Side-chain changes in a minibinder for a Mycobacteriaceae polyketide cyclase family protein

The binder covers a surface of strands, neighbouring loops and parts of helices, where arginines lie among hydrophobic side chains. This surface belongs to the target, a Mycobacteriaceae protein of the polyketide cyclase / dehydrase and lipid transport family.

Target sequence: MARGRLEHTADIAAPPEAVAAFLADLVNYEALHPMLVNVRRVPGGTDGATRYLAPHRMRRCGMPIRFTCRVELRTDGPGDIVSHTRQRPGIEMWSTVTVRPHGAGSRLREHVDITAPRLLMNTVLRDGGASHAAMWENLRRHFED

Starting binder, 63 residues: GLPFKVIRGGRKFSPKVQALVDAYQRLAAADDDDDPEYNIVIDVTGASDDAIEYLLRNLLFFF

In silico complex, binder last:
Amino acid sequence: MARGRLEHTADIAAPPEAVAAFLADLVNYEALHPMLVNVRRVPGGTDGATRYLAPHRMRRCGMPIRFTCRVELRTDGPGDIVSHTRQRPGIEMWSTVTVRPHGAGSRLREHVDITAPRLLMNTVLRDGGASHAAMWENLRRHFED
Amino acid sequence: GLPFKVIRGGRKFSPKVQALVDAYQRLAAADDDDDPEYNIVIDVTGASDDAIEYLLRNLLFFF
């Protein structure tokens, strides 16, 4: 298993409490992430977290791919969203998102610690980084348009 | 079902592609979660062996 790390920052012209409340429920991420379909809450969350199944559908090289992540998500005080994501094969991510006042709006920072098979780590960092950057841009648009 | 399933429409893979599929099946099976909704499904029906090899050597974004 290899270890990796991603970080993102976004500025959003919306109140921090509204942004944080939106991100506190993984069902809302369907509006942000084009591959997510039918995100649902399931029993079994631990440590005050809500557990979700997050199915994805995508195409790569013309080939349909579907997979599902298991996500546990909790809030850690105002403006902090903490999650643990498991995805086959052997990919795990621990994310902290902080939403703080910045000017008249909000600054979001994401920090993700990753474990994955060494064969897959470079792909996870590249594609996961791009996917999350797109997700945060879609969040900005969700609030600003 | 399998934790890493490849749908191929009855075709046989080249030995090189089959070895890659087998390697991914072993990686996915190492996860001790047996929930079938947690499985990965890739449909390669109609794809060339070169495209399948490229996909499997460059497994792109799964989250």

Nothing here is measured in a lab: structures and effects alike come from computer prediction. Each variant is made from the best design so far, called the baseline, and is compared with it. All changes are in the binder.

1. What does Tyr24→Leu, in the first helix, do? Result: Predicted affinity falls. The tyrosine ring rests against target Leu120, whereas leucine finds no lasting partner. Although hydrophobic, it is probably too short to reach this patch.

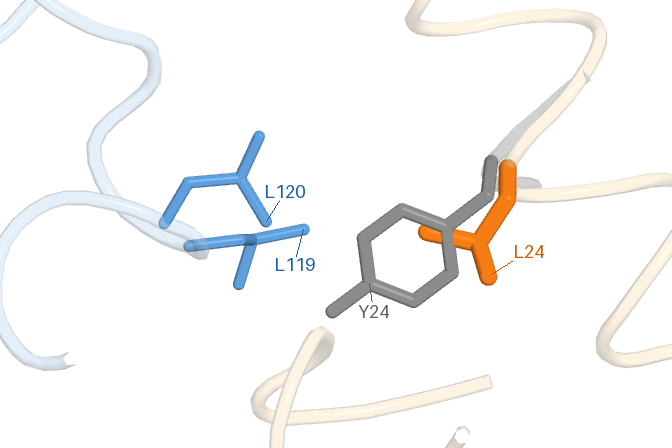
Tyr24→Leu, with the old side chain in gray, the new one in orange, and target Leu119 and Leu120 in blue. In every panel, a dashed line is a polar contact in that particular model; the text counts only contacts that most of the models share.

2. How does the binder fare with Asp43→Ala/Leu59→Ile, in the second strand and the C-terminal loop? Result: It is predicted to bind more weakly. In the baseline, Asp43 lies against target Pro64 and shares a backbone hydrogen bond with it, while Leu59 grazes target Thr123. The variant cannot be placed reliably on the target, so its contacts offer no explanation, and neither change can be blamed alone.

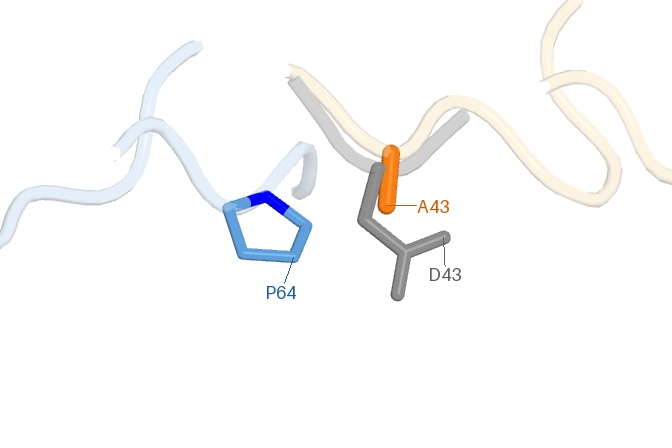
Asp43→Ala beside target Pro64.

3. What follows from the loop changes Asn39→Pro/Leu60→Phe? Result: The pair is expected to hurt. Asn39 hydrogen-bonds to target Arg88, while proline, which has no polar side chain, only brushes target Arg66 and Phe67. Position 60 moves from target Arg60, Thr123 and Asp127 to Pro89 and Leu120. Binder Asp31 and Glu37 also lose salt bridges, suggesting a wider disturbance that either change could cause.

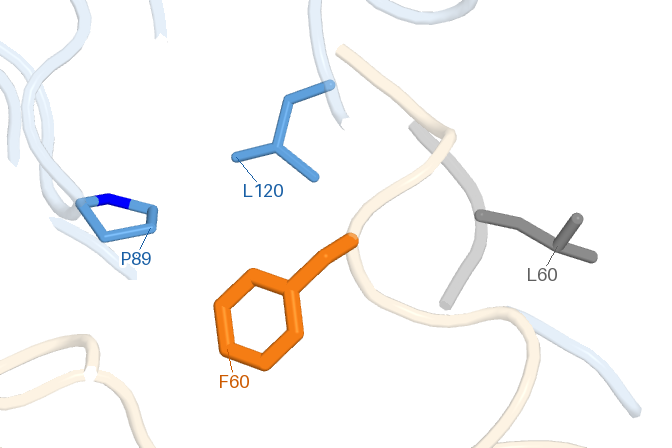
Leu60→Phe with target Pro89 and Leu120, the old binder overlaid on the new pose.

4. What is the effect of Phe61→Glu/Phe63→Ile, at the C-terminus? Result: Predicted affinity is about the same, and the baseline stays. Phe61 skims target Phe67, while Phe63 meets target Met93 and His132 and makes a backbone hydrogen bond to Gln87. Neither replacement holds a steady contact, so these rings may contribute little.

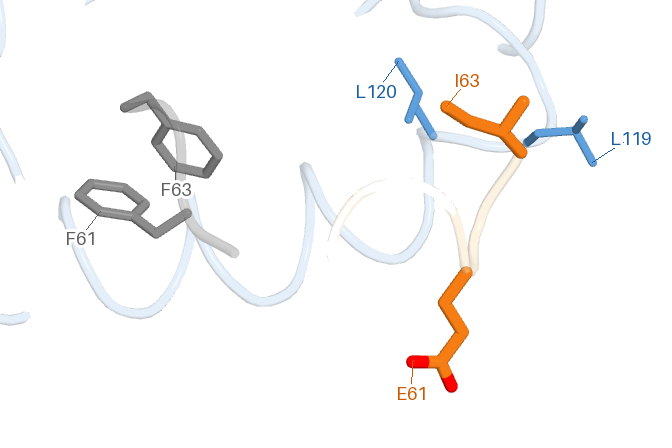
Phe61→Glu/Phe63→Ile with target Leu119 and Leu120, the old binder overlaid on the new pose.

5. How does Tyr54→Ile, in the second helix, compare? Result: Weaker binding is predicted. Tyrosine leans on target Cys61, a contact that isoleucine does not maintain. The shorter, branched side chain probably cannot span the gap to that target loop.

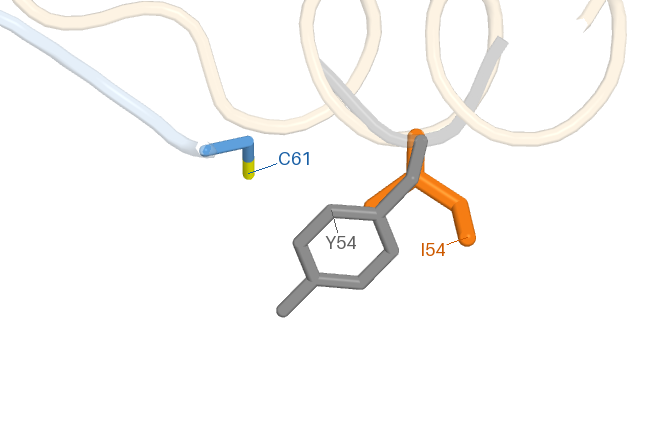
Tyr54→Ile beside target Cys61.

6. What happens with Pro3→His, in the N-terminal loop? Result: Predicted affinity rises, and His3 joins the baseline. Both residues lie against target Arg88, so the contacts do not explain the gain directly. Histidine can accept a hydrogen bond from arginine, and later models show such a bond, which may be part of the reason.

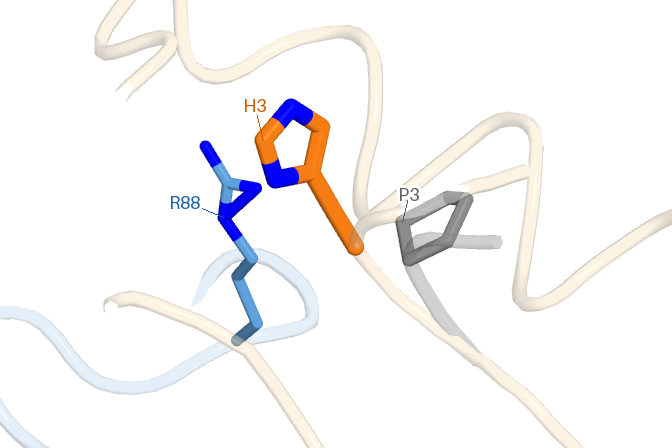
Pro3→His beside target Arg88.

7. What does Asp33→Thr do in the acidic loop after the first helix? Result: It is expected to hurt. The backbone hydrogen bond to target Arg88 survives, but the salt bridge with target Arg70 becomes an ordinary hydrogen bond. Losing the charge seems to outweigh the contacts that binder Tyr38 and Ile40 gain nearby.

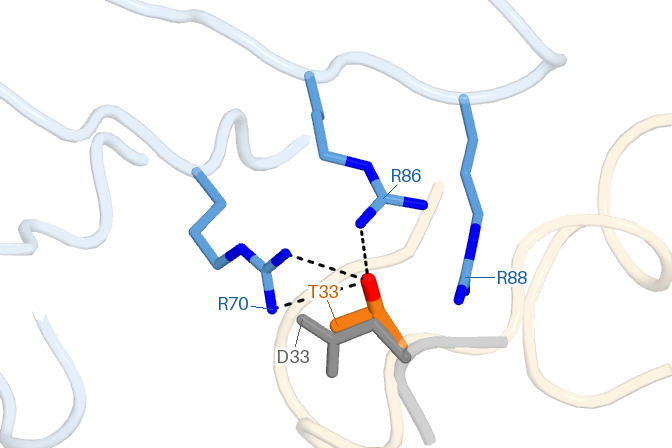
Asp33→Thr with target Arg70, Arg86 and Arg88.

8. Further along that loop, how does Glu37→Tyr fare? Result: Predicted affinity drops. Glutamate forms a salt bridge with target Arg40, touches target Leu53 and makes a backbone hydrogen bond to target Thr68. Tyrosine keeps only the Leu53 contact, which suggests that the polar interactions matter here.

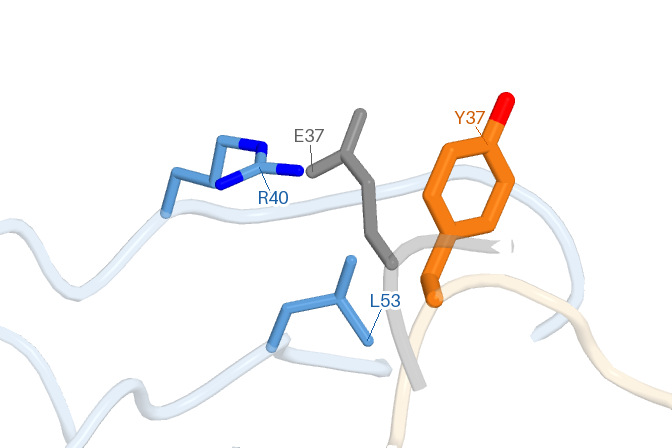
Glu37→Tyr with target Arg40 and Leu53.

9. What comes of Ala51→Glu, in the second helix? Result: Predicted binding is essentially unchanged, so Ala51 stays. Either side chain only grazes target Met63. The position appears to lie at the rim of the interface, with room for a longer, charged residue but no reward for it.

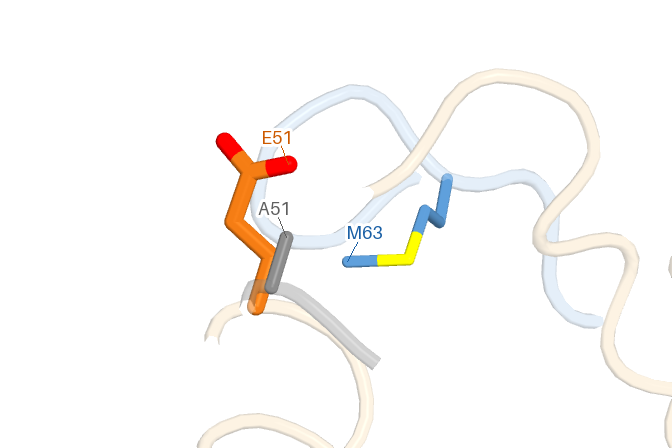
Ala51→Glu beside target Met63.

10. How does the binder respond to Glu37→Phe, in the acidic loop? Result: It is predicted to bind more weakly. Glutamate's contacts with target Arg40, Leu53 and Thr68 all disappear, and a new salt bridge from binder Asp31 to target Arg88 does not make up the difference. As with tyrosine, an uncharged ring seems a poor substitute for the acid.

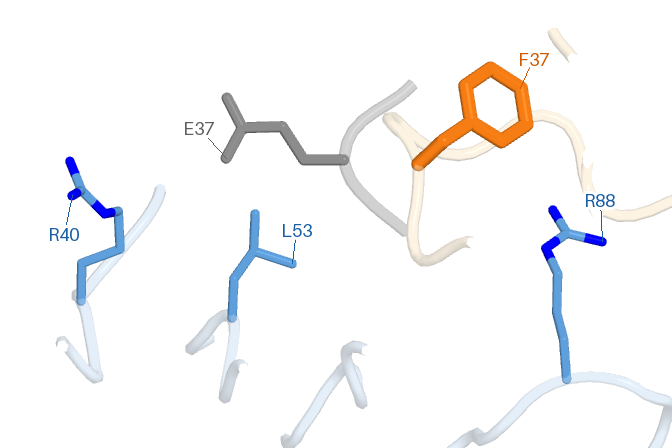
Glu37→Phe with target Arg40, Leu53 and Arg88.

11. What about Glu37→Asp at the same site? Result: This change is expected to hurt. Aspartate retains the interactions with target Arg40, Leu53 and Thr68, so no lost contact explains the outcome. Being one methylene shorter, it may reach the arginine with poorer geometry. Taken with the aromatic variants, this suggests that both length and charge matter.

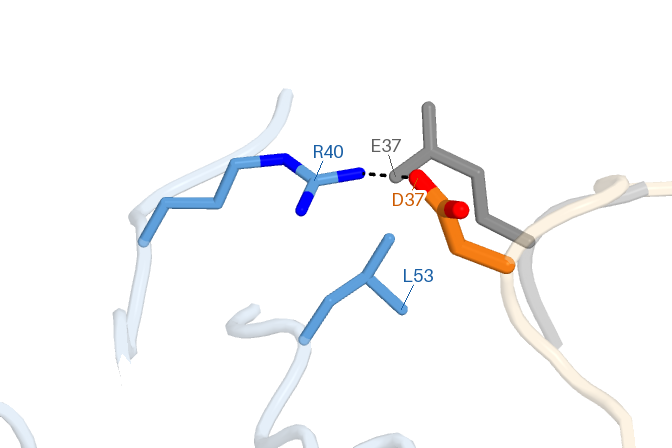
Glu37→Asp with target Arg40 and Leu53.

12. What is the effect of Ile40→Val, in the second strand? Result: The variant is predicted to bind more tightly and becomes the baseline. Isoleucine sits against target Ile65 and Phe67, and valine against Phe67 and Arg88. Both are β-branched and suit a strand, but the smaller valine may let this one settle more comfortably on the target.

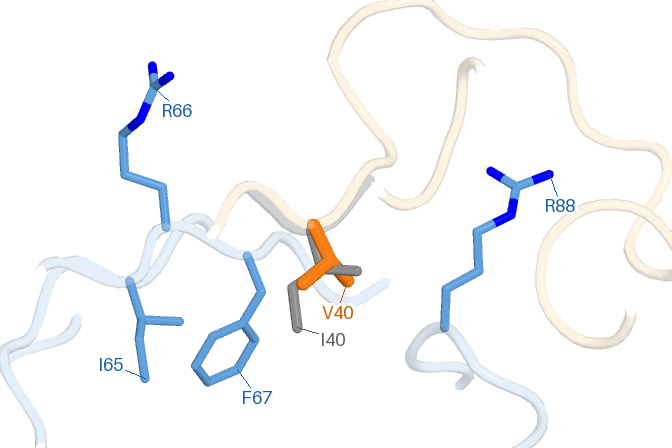
Ile40→Val with target Ile65, Arg66, Phe67 and Arg88.

13. What follows from Asp32→Pro/Phe61→Met, in the acidic and C-terminal loops? Result: Predicted affinity rises, and both changes are carried forward. In this baseline Asp32 only brushes target Arg88, and proline has no steady partner. Phe61 now rests on target Gln87 and Ile91, whereas methionine just reaches Gln87. These sparser contacts do not explain the gain. Proline might stiffen its loop, but neither change is tested alone.

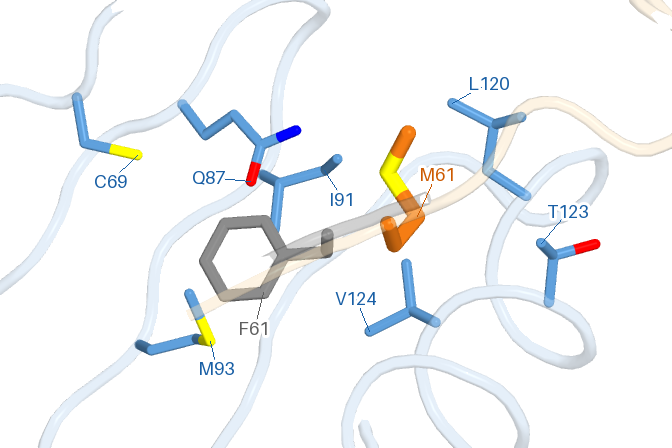
Phe61→Met with target Cys69, Gln87, Ile91, Met93, Leu120, Thr123 and Val124.

14. How does Val44→Tyr, just past the second strand, compare? Result: Predicted affinity falls sharply. Valine fits against target Met63, which tyrosine hardly touches. Elsewhere, binder His3 loses target Arg88 and binder Phe4 loses target Pro89, although binder Ile42 and Leu55 gain hydrophobic contacts. The bulky ring may shift the binder as a whole.

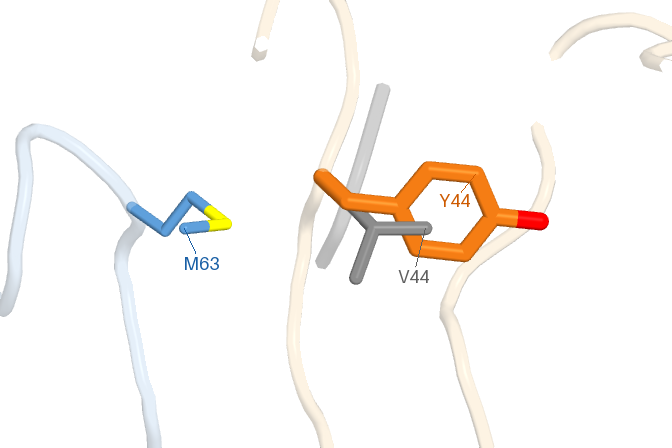
Val44→Tyr beside target Met63.

15. What does Val41→Tyr do within the second strand? Result: It is expected to make little difference, and Val41 is retained. Both residues lie along target Arg66 and pair with it backbone to backbone. That hydrogen bond needs no particular side chain, which may explain the tolerance.

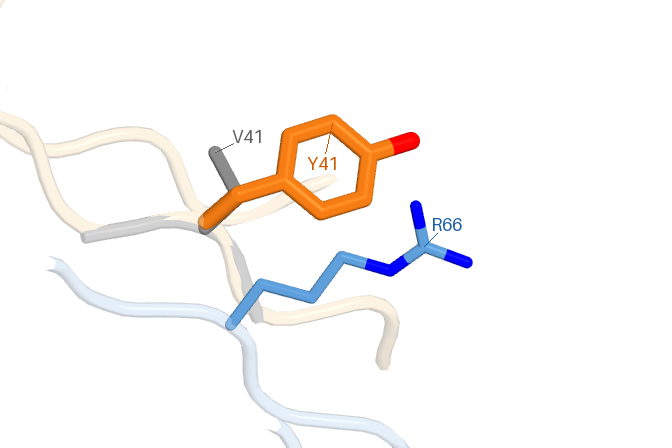
Val41→Tyr beside target Arg66.

16. What happens with Ala47→Leu, in the loop before the second helix? Result: The variant is predicted to bind far more weakly. Leucine touches target Met63 as alanine does, but binder Tyr38 and Asn39 lose backbone hydrogen bonds to target Arg88 and Thr68, and binder Val40 leaves target Phe67. New contacts, including one from Asn39 to target Arg88, do not compensate. The larger side chain plausibly acts as a wedge that disturbs the strand pairing.

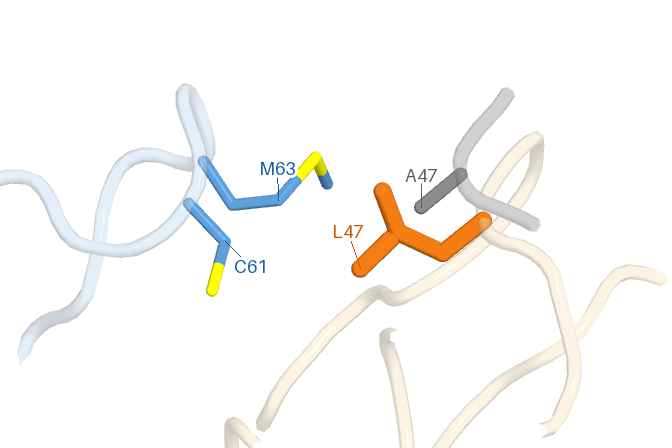
Ala47→Leu with target Cys61 and Met63.

The best design overall carries Pro3→His/Asp32→Pro/Ile40→Val/Phe61→Met and is predicted to bind far more tightly than the starting binder.

Final sequence: GLHFKVIRGGRKFSPKVQALVDAYQRLAAADPDDDPEYNVVIDVTGASDDAIEYLLRNLLMFF

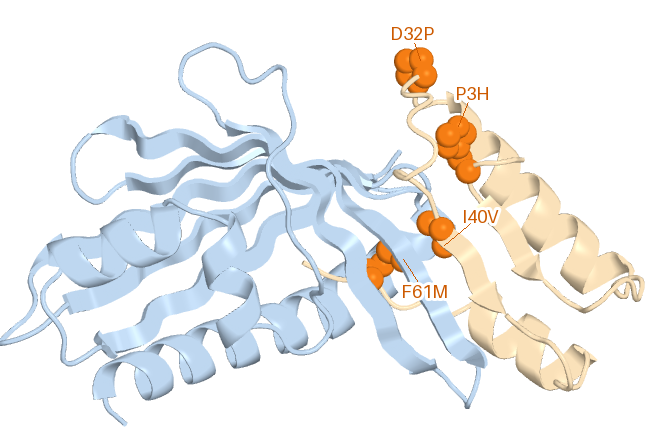
The whole final complex, with the target in pale blue, the binder in pale orange and the side chains that differ from the start as orange spheres.

For this target, the predictions favor a binder whose residues 39, 41 and 43 pair through their backbones with target Thr68, Arg66 and Pro64. Along that stretch, valine is preferred to isoleucine at binder position 40, over target Phe67. The target's arginines call for polar partners: binder Asp33 for Arg70, the full length of binder Glu37 for Arg40, and binder His3 for Arg88. The binder's Tyr24 and Tyr54 supply rings that reach target Leu120 and Cys61, and its Pro32 and Met61 are favored as a pair.

Binder positions 41 and 51 tolerate the replacements tried, as does 63 when changed together with 61. The predictions argue against removing the charge at 33 or 37, shortening Glu37, or trading Tyr24 or Tyr54 for a smaller aliphatic residue. Above all, they favor compact side chains, such as binder Val44 and Ala47, against target Met63, where added bulk costs the most.